Designing a minibinder against a DUF4065 domain-containing protein

A phenylalanine in one of the target's loops marked this binding site, with side chains from two binder helices gathered around its ring. The target was a DUF4065 domain-containing protein from a Parachlamydiaceae bacterium, possibly one domain of a longer chain, and the binder had 93 residues. Every structure and change in binding described here came from computation, not from laboratory measurement.

Target sequence: MANAIEVAEYILEKTGSMTAMKLQKLVYYSQAWHLVWMDKPLFKDKIEAWRNGPVIPILFELHQGNFKLDPGFFKNRLPQSNLNAPTKKSQDVIDRVINYYGAKDPHWLSQLAHMEDPWKTAHTHCPIVHKDQCIVEITPQSMKDYYSSL

Starting binder: EEELNEEVVNEYKNETREALSKESPRVVDKETQYELYYMYSLLDSLKKLLKSSSSGGSSSEEIESLKRRVRRRIRRMLRIIKRIKEKLEKLRQ

The two are predicted to dock like this:
Amino acid sequence: MANAIEVAEYILEKTGSMTAMKLQKLVYYSQAWHLVWMDKPLFKDKIEAWRNGPVIPILFELHQGNFKLDPGFFKNRLPQSNLNAPTKKSQDVIDRVINYYGAKDPHWLSQLAHMEDPWKTAHTHCPIVHKDQCIVEITPQSMKDYYSSL
Amino acid sequence: EEELNEEVVNEYKNETREALSKESPRVVDKETQYELYYMYSLLDSLKKLLKSSSSGGSSSEEIESLKRRVRRRIRRMLRIIKRIKEKLEKLRQ
């Protein structure tokens, strides 16, 4: 099983530089379709429903202050970590996600994620009083349920 | 309404990037920071289309759609940037 940082670095090395927001979406959809096609998660790191879409917080913490990310970004910031490539079968899933979503405009990807049940269901569970500060996890089960039904 | 040519869009991109230096996480919450990431991606897409349009590669409908989205968010973006700058300046004093 990979982690989200290894997936993000694989995508950067496969595709080249991209905005951090686009990378967040490609990692999100990699998990979604891995759950559907491989019947198990690609990574265990949490995905959260933020106001502007799904976000993997461990990635956000690492790319804070950096809008455009180059290949090697995560390796260079984690020199003590042994970042491994995902398994070949998991790479096949990620490659399909890149092929379908990678050419899409980041705005289009953001709109798509906002319209889909995993984000909508998690985002609407916040109490009204704390809506601006309420962040709920998008669970693997909610993602598997929705993306299996497509 | 402000003309959103390539130069103006690039200036907004640079202003957004500069506002989210490594020190900025100390003064704004993460969802507010992420709104600037969204705005940067939108401006980056618009800049690419404007550049392609001068080369004859992009449709004006696509460009006008992105311009409308930028205009709807630009005032909020500028308020966030101003707040960041003011808070960072106070920390340096």

The phenylalanine was the target's Phe67, and Thr16, Arg17 and Leu20 of the binder's first helix lay against it. The binder's third helix ran across the site, from the target's Trp50 and Arg51, past Phe60 and Met21, to Pro106 and His107, while the fourth helix touched the edge. Each trial mutated the running best, initially the starting binder, and was compared with it.

Trial 1. The mutation p.Ser41Gln was predicted to be deleterious. In the binder's third helix, Ser41 had hydrogen-bonded to the target's Thr19 and rested against Met21 and Pro106. Glutamine kept the latter contacts and reached farther, bonding to the target's Ser110 and the backbone of Lys22 and Pro106, but it lost the bond to Thr19. Binder Glu35 also gained a bond to target Asn52. New hydrogen bonds were thus no guarantee of improvement, perhaps because this spot suited a short side chain that could pair with Thr19.

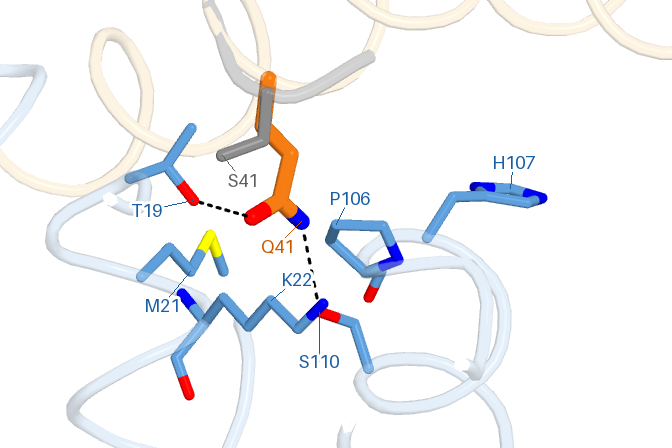
Close-up of p.Ser41Gln near the target's Thr19, Met21, Pro106 and Ser110, with the old side chain in gray, the new one in orange and target residues in blue. Only one of the repeated predictions is pictured each time, with dashes for its possible hydrogen bonds; the text counts only contacts that most of the models share.

Trial 2. With p.Leu20Glu+p.Tyr38His, the design was far less likely to bind, by the model, which could no longer place it reliably. Leu20 had given the target's Phe67 a nonpolar partner from the first helix. Tyr38, in the third, had lain against the target's Met21 and Ser110 and hydrogen-bonded to His107. A carboxylate is a poor neighbor for an aromatic face, and histidine lacks tyrosine's reach, so either mutation could have been responsible.

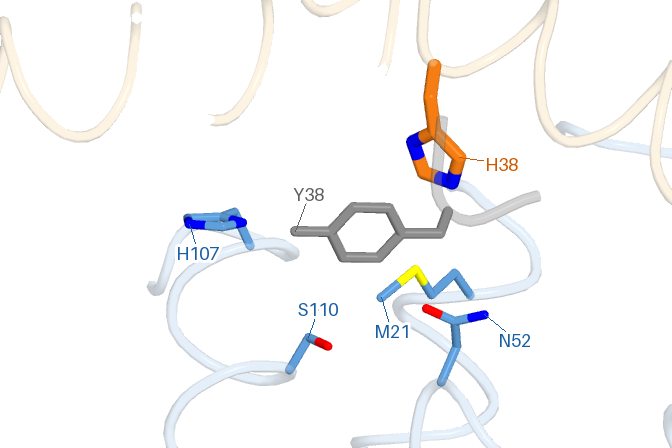
The p.Tyr38His variant laid onto the earlier pose, with the target's Met21, His107 and Ser110.

Trial 3. The mutation p.Arg73Gln gave a better predicted binder and became the running best. Arg73, in the fourth helix, had only grazed the target's Asn52, and glutamine made no lasting contact. The gains appeared in the third helix, where binder Tyr34 met target Gln24, Glu35 met Asn52, and Asp44 met Thr19. Removing a long, positive side chain near the target's Arg51 loop may have let that helix settle more closely, although the contacts did not establish a cause.

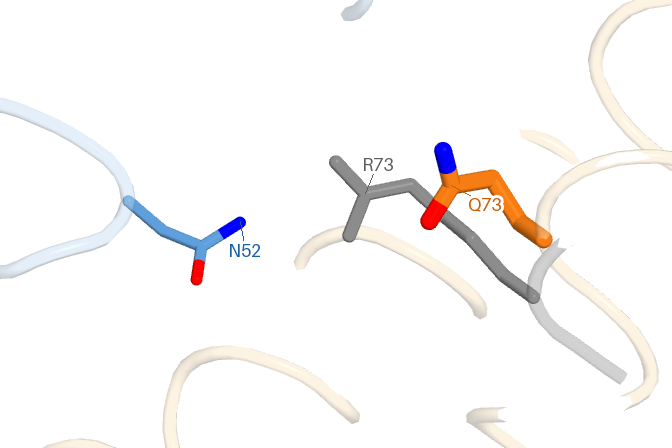
Close-up of p.Arg73Gln beside the target's Asn52.

Trial 4. The pair p.Arg17Gln+p.Tyr37His was predicted to be strongly deleterious, leaving no dependable model of the complex. Arg17 had leaned on the target's Phe67 from the first helix. Tyr37, in the middle of the third, had sat among the target's Ala20, Phe60, His63 and Phe67 and hydrogen-bonded to the backbone of His63 and Gly65. Histidine would probably have filled less of that pocket and fallen short of the backbone, but this trial could not separate the two mutations.

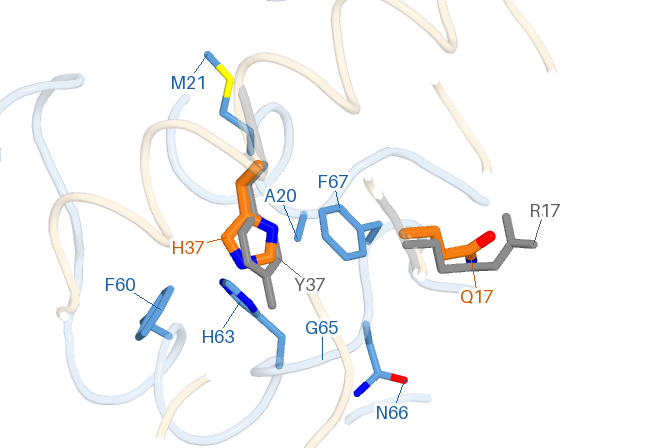
The p.Arg17Gln+p.Tyr37His variant laid onto the earlier pose, with the target's Ala20, Phe60, His63, Gly65 and Phe67.

Trial 5. On its own, p.Tyr37Ser made a much poorer predicted binder, whose position on the target was uncertain. Serine retained a hydroxyl, but without the ring it could hardly span the distance to the target's His63 and Gly65 or cover Phe60 and Phe67. This single mutation pointed to Tyr37 as an anchor, probably because it combined nonpolar bulk with a precisely placed polar tip.

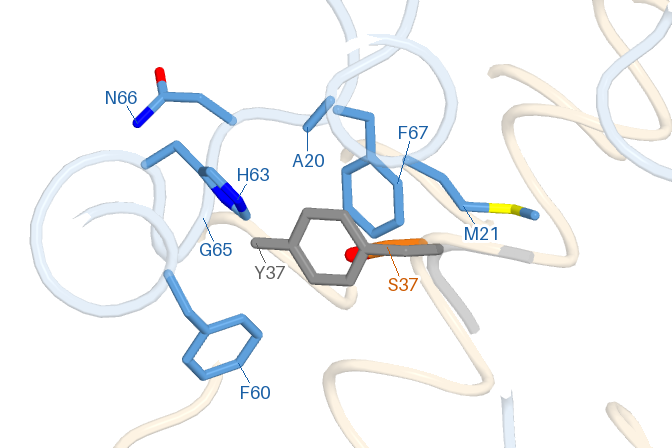
The p.Tyr37Ser variant laid onto the earlier pose, with the target's Phe60, His63, Gly65 and Phe67.

Trial 6. After p.Glu35Leu, binding was far less likely, by the model, and no convincing arrangement emerged. Glu35, in the third helix, had formed a salt bridge with the target's Arg51 and touched Asn52. Leucine offered roughly similar bulk but neither charge nor hydrogen bonding. The likely lesson was that this polar loop of the target needed a polar partner.

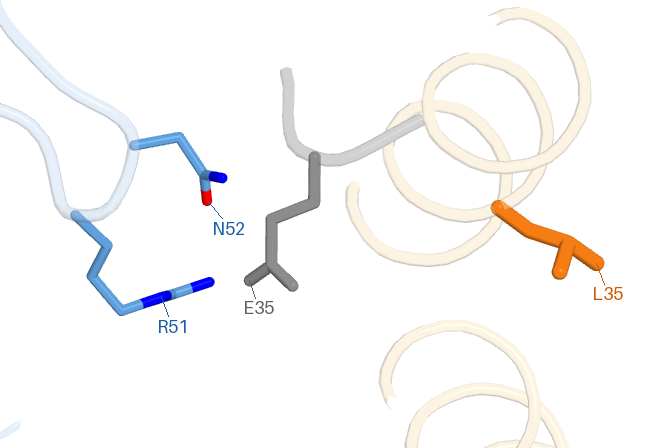
The p.Glu35Leu variant laid onto the earlier pose, with the target's Arg51 and Asn52.

Trial 7. The mutation p.Glu31Met was predicted to be highly deleterious, and the binding mode became unreliable. One helical turn before Glu35, Glu31 had nestled against the target's Trp50, Arg51 and Ile135, engaging Arg51 through both a backbone hydrogen bond and a salt bridge. Methionine might have seemed a natural match for tryptophan and isoleucine. It could not replace the carboxylate's polar interactions, however, and those apparently mattered more.

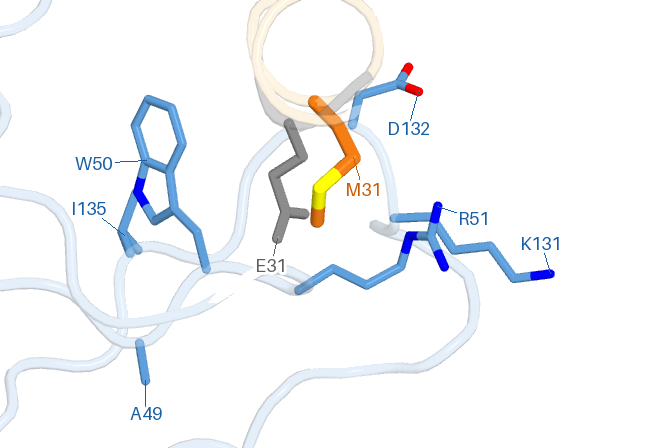
Close-up of p.Glu31Met with the target's Trp50, Arg51 and Ile135.

Trial 8. A poorer predicted binder resulted from p.Ser41Gly. Without a side chain, the position lost its hydrogen bond to the target's Thr19, no longer rested on Pro106, and only brushed Thr19 and Met21. Glycine also tends to destabilize helices. Since the longer glutamine had likewise lost the Thr19 bond and fared worse, serine's small size and hydroxyl seemed well matched to the site.

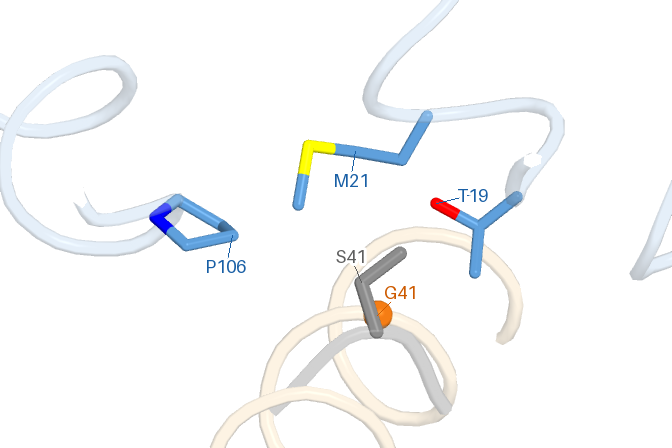
Close-up of p.Ser41Gly with the target's Thr19, Met21 and Pro106.

Trial 9. With p.Tyr34Phe, the design was much less likely to bind, by the model, and could not be positioned with any assurance. Tyr34, in the third helix, had been surrounded by the target's Met21, Gln24, Trp50, Asn52, Val55 and Phe60. Phenylalanine removed only the hydroxyl, which suggested that this pocket needed a polar tip as well as a ring. Tyr34 had hydrogen-bonded to the target's Lys25 in the starting design, but that bond was not seen in the running best, so the contacts did not fully explain so large a loss.

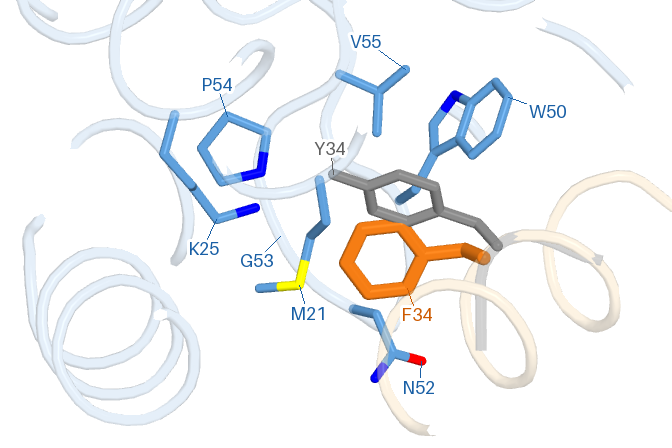
The p.Tyr34Phe variant laid onto the earlier pose, with the target's Met21, Lys25, Trp50, Asn52 and Val55.

Trial 10. The mutation p.Arg17Asn was predicted to be neutral, and the running best stood. Asparagine touched the target's Phe67 as arginine had. Binder Leu36 gained contact with that ring, while Tyr34 and Glu35 lost their respective contacts with target Gln24 and Asn52. Position 17 therefore appeared to need neither length nor positive charge, making p.Tyr37His the likelier cause of the loss in trial 4.

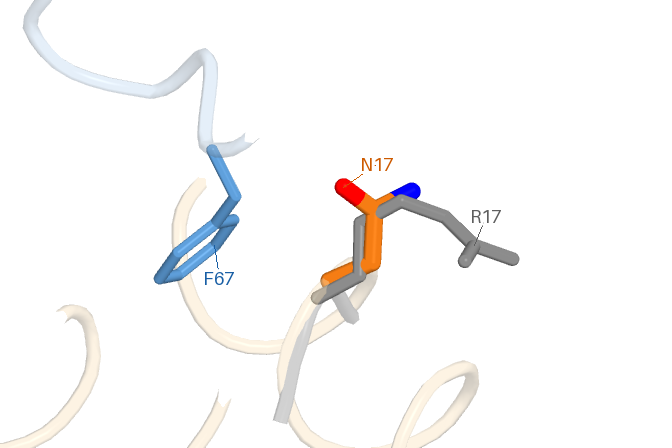
Close-up of p.Arg17Asn beside the target's Phe67.

Trial 11. The design carrying p.Glu35Tyr was a far poorer predicted binder, with no trustworthy placement. Tyrosine can hydrogen-bond and can stack against arginine, but it could not reproduce glutamate's salt bridge to the target's Arg51, and its ring may have crowded Asn52. Together with the leucine result, this suggested that a large, neutral side chain was no substitute for the acid.

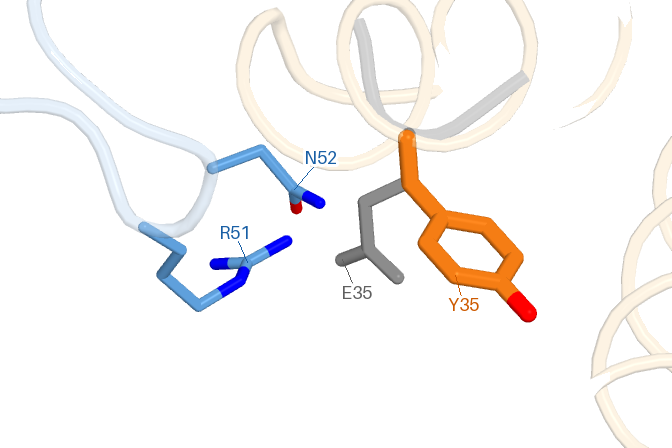
The p.Glu35Tyr variant laid onto the earlier pose, with the target's Arg51 and Asn52.

Trial 12. The combination p.Tyr37Trp+p.Tyr40Ile was predicted to be severely deleterious, and the modelled complex was too uncertain to interpret. Tyr40, a turn beyond Tyr37, had lain against the target's Thr19 and Phe67, a surface that the shorter, branched isoleucine might cover poorly. Tryptophan at 37 would have been wider than tyrosine and lacked its hydroxyl for the target backbone at His63 and Gly65. The result was consistent with an exacting pocket at 37, though neither mutation could be blamed alone.

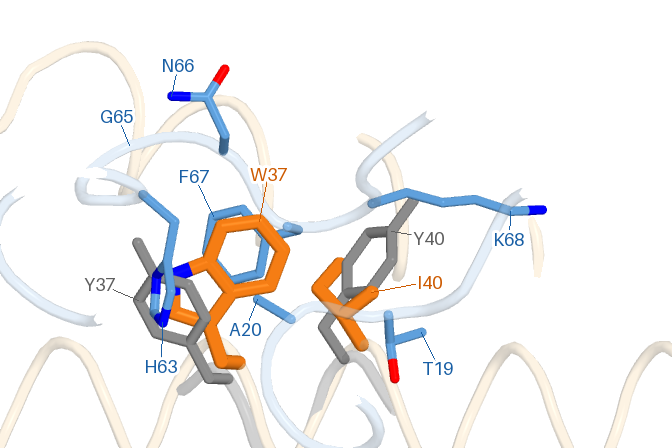
The p.Tyr37Trp+p.Tyr40Ile variant laid onto the earlier pose, with the target's Thr19, His63, Gly65 and Phe67.

Trial 13. By the model, p.Glu35Arg+p.Tyr40Phe was far less likely to bind, and again no credible complex formed. Arginine at 35 would have replaced the attraction to the target's Arg51 with repulsion. Phenylalanine at 40 preserved the ring that had met the target's Thr19 and Phe67. Earlier results at 35 made the charge reversal the stronger suspect, but trial 9 had shown that losing a tyrosine hydroxyl could not be assumed harmless.

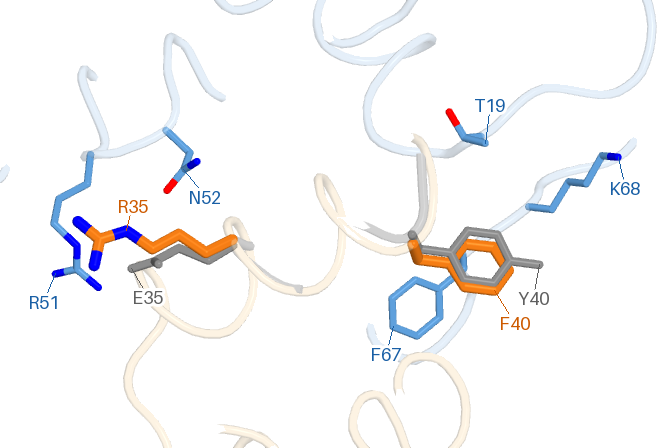
The p.Glu35Arg+p.Tyr40Phe variant laid onto the earlier pose, with the target's Thr19, Arg51, Asn52 and Phe67.

Trial 14. The effect of p.Ser45Thr was predicted to be neutral, so it was not carried forward. Ser45, late in the third helix, had made only glancing contact with the target's Asp105 and Pro106, whereas threonine rested on Pro106. Binder Lys30 gained a salt bridge to target Glu61 and Leu36 met Phe67, while Glu35 lost touch with Asn52. There was evidently room for an extra methyl group, but it brought no clear advantage.

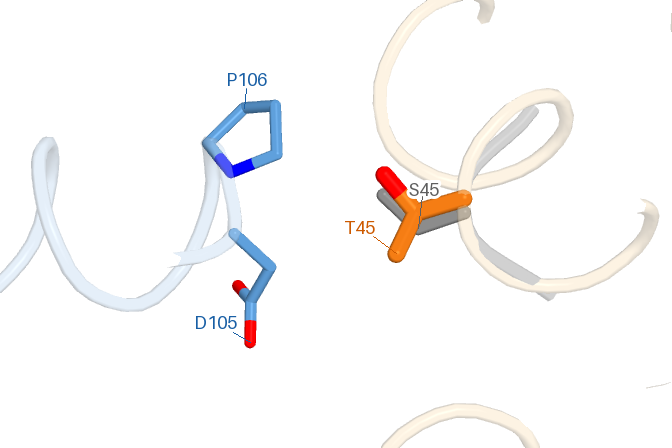
Close-up of p.Ser45Thr with the target's Asp105 and Pro106.

Trial 15. The pair p.Ser45Tyr+p.Lys48Asp was predicted to be beneficial and joined p.Arg73Gln in the running best. Tyrosine lay against the target's Asp105 and Pro106, which serine had scarcely reached, and aromatic rings often pair well with proline. Lys48, a turn farther along, had stood close to the target's like-charged Lys68; aspartate removed that pairing without making a lasting contact itself. Added surface and reduced repulsion were both plausible causes, and neither was tested alone. The bridge from binder Lys30 to target Glu61 also appeared, though it had brought no net gain in trial 14.

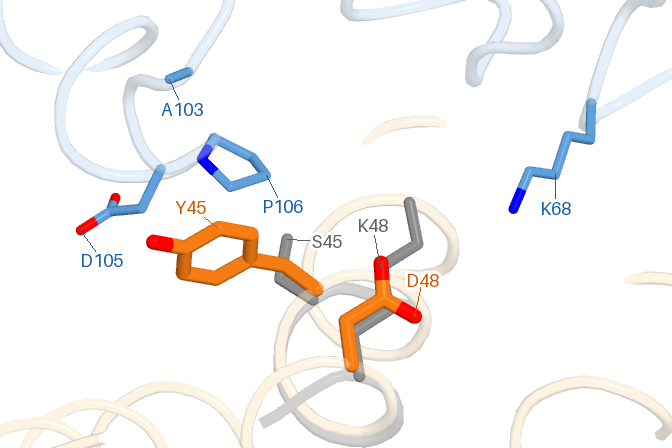
Close-up of p.Ser45Tyr+p.Lys48Asp with the target's Lys68, Asp105 and Pro106.

Trial 16. Introducing p.Lys30Ala+p.Glu35His gave a poorer predicted binder. At the start of the third helix, alanine still touched the target's Trp50 and Phe60 but lost lysine's salt bridge to Glu61. Histidine hydrogen-bonded to the target's Asn52 but gave up the bridge to Arg51. Hydrogen bonds from binder Thr32 to target Arg51, Gln33 to Gln64, and Tyr37 to the His63 backbone also disappeared. The loss was milder than in earlier trials at 35, perhaps because histidine kept a polar link to the loop, but the different parent design and the second mutation limited that comparison.

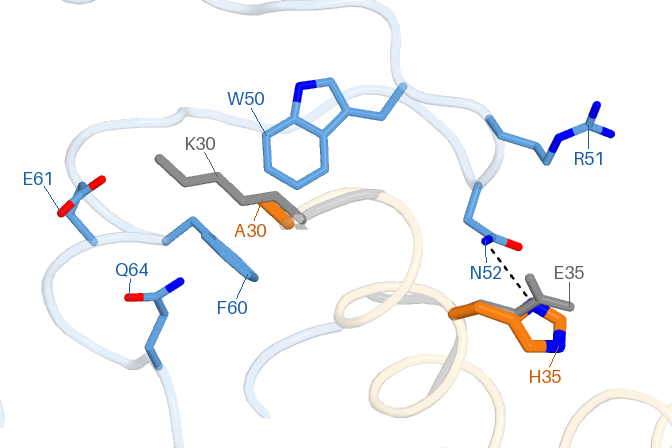
Close-up of p.Lys30Ala+p.Glu35His with the target's Trp50, Arg51, Asn52, Phe60 and Glu61.

Trial 17. The pair p.Glu31Trp+p.Ser41Tyr was predicted to be strongly deleterious. Tryptophan touched the target's Trp50, His130, Gln133 and Ile135 but lost glutamate's hold on the Arg51 backbone. Tyrosine stayed against the target's Thr19, Met21 and Pro106 without serine's hydrogen bond. The binder shifted, and although new contacts formed elsewhere, its Thr16 and Arg17 left target Phe67 and its Thr32 lost the bond to Arg51. The bulky rings may have pushed it out of place, but their separate effects were unknown.

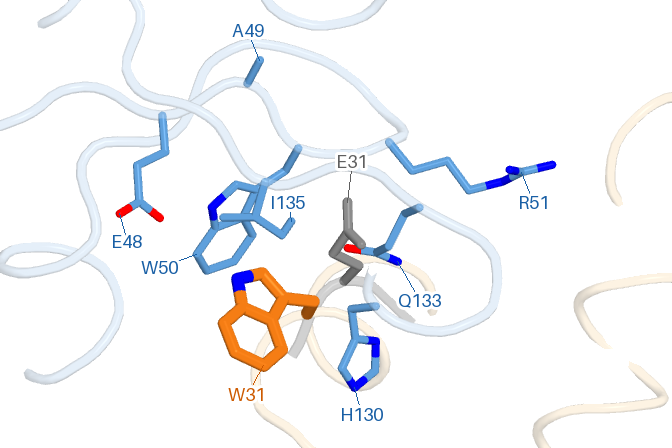
Close-up of p.Glu31Trp with the target's Trp50, Arg51, His130, Gln133 and Ile135.

The overall best was the design from trial 15, carrying p.Ser45Tyr+p.Lys48Asp+p.Arg73Gln. It was a far better predicted binder than the starting design, and its interface was modelled with confidence.

Final binder: EEELNEEVVNEYKNETREALSKESPRVVDKETQYELYYMYSLLDYLKDLLKSSSSGGSSSEEIESLKRRVRRQIRRMLRIIKRIKEKLEKLRQ

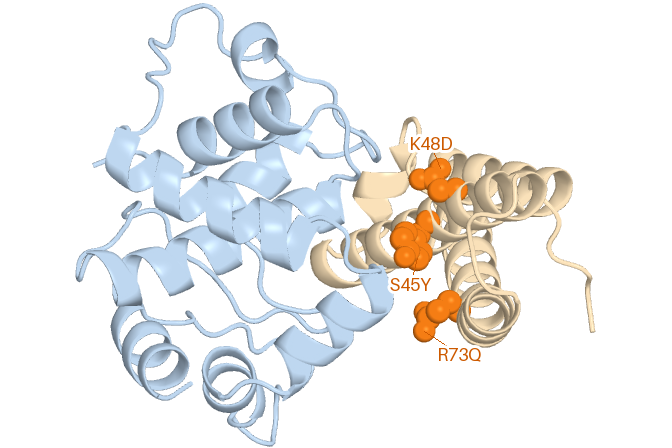
The whole final complex, with the target in pale blue, the binder in pale orange and side chains that differ from the start as orange spheres.

The predictions favored a binder whose third helix carried the interface. They favored tyrosine at 34, in the pocket formed by the target's Trp50, Val55 and Phe60, and at 37, between Phe60 and Phe67 with access to the backbone of His63 and Gly65. They also favored glutamates at 31 and 35 facing the target's Arg51, and a small serine at 41 bonding to Thr19. The binder's Leu20, Tyr38 and Tyr40 seemed worth keeping, although they were only mutated in pairs, while position 17 tolerated a smaller polar residue.

The predicted gains came at the margins, from glutamine at 73 and from tyrosine at 45, against the target's Pro106, combined with aspartate at 48, near Lys68. The predictions argued against trading the acids for hydrophobic side chains, placing positive charge beside the target's Arg51 or Lys68, shrinking or enlarging Ser41, and altering either anchoring tyrosine, even by a single hydroxyl at 34.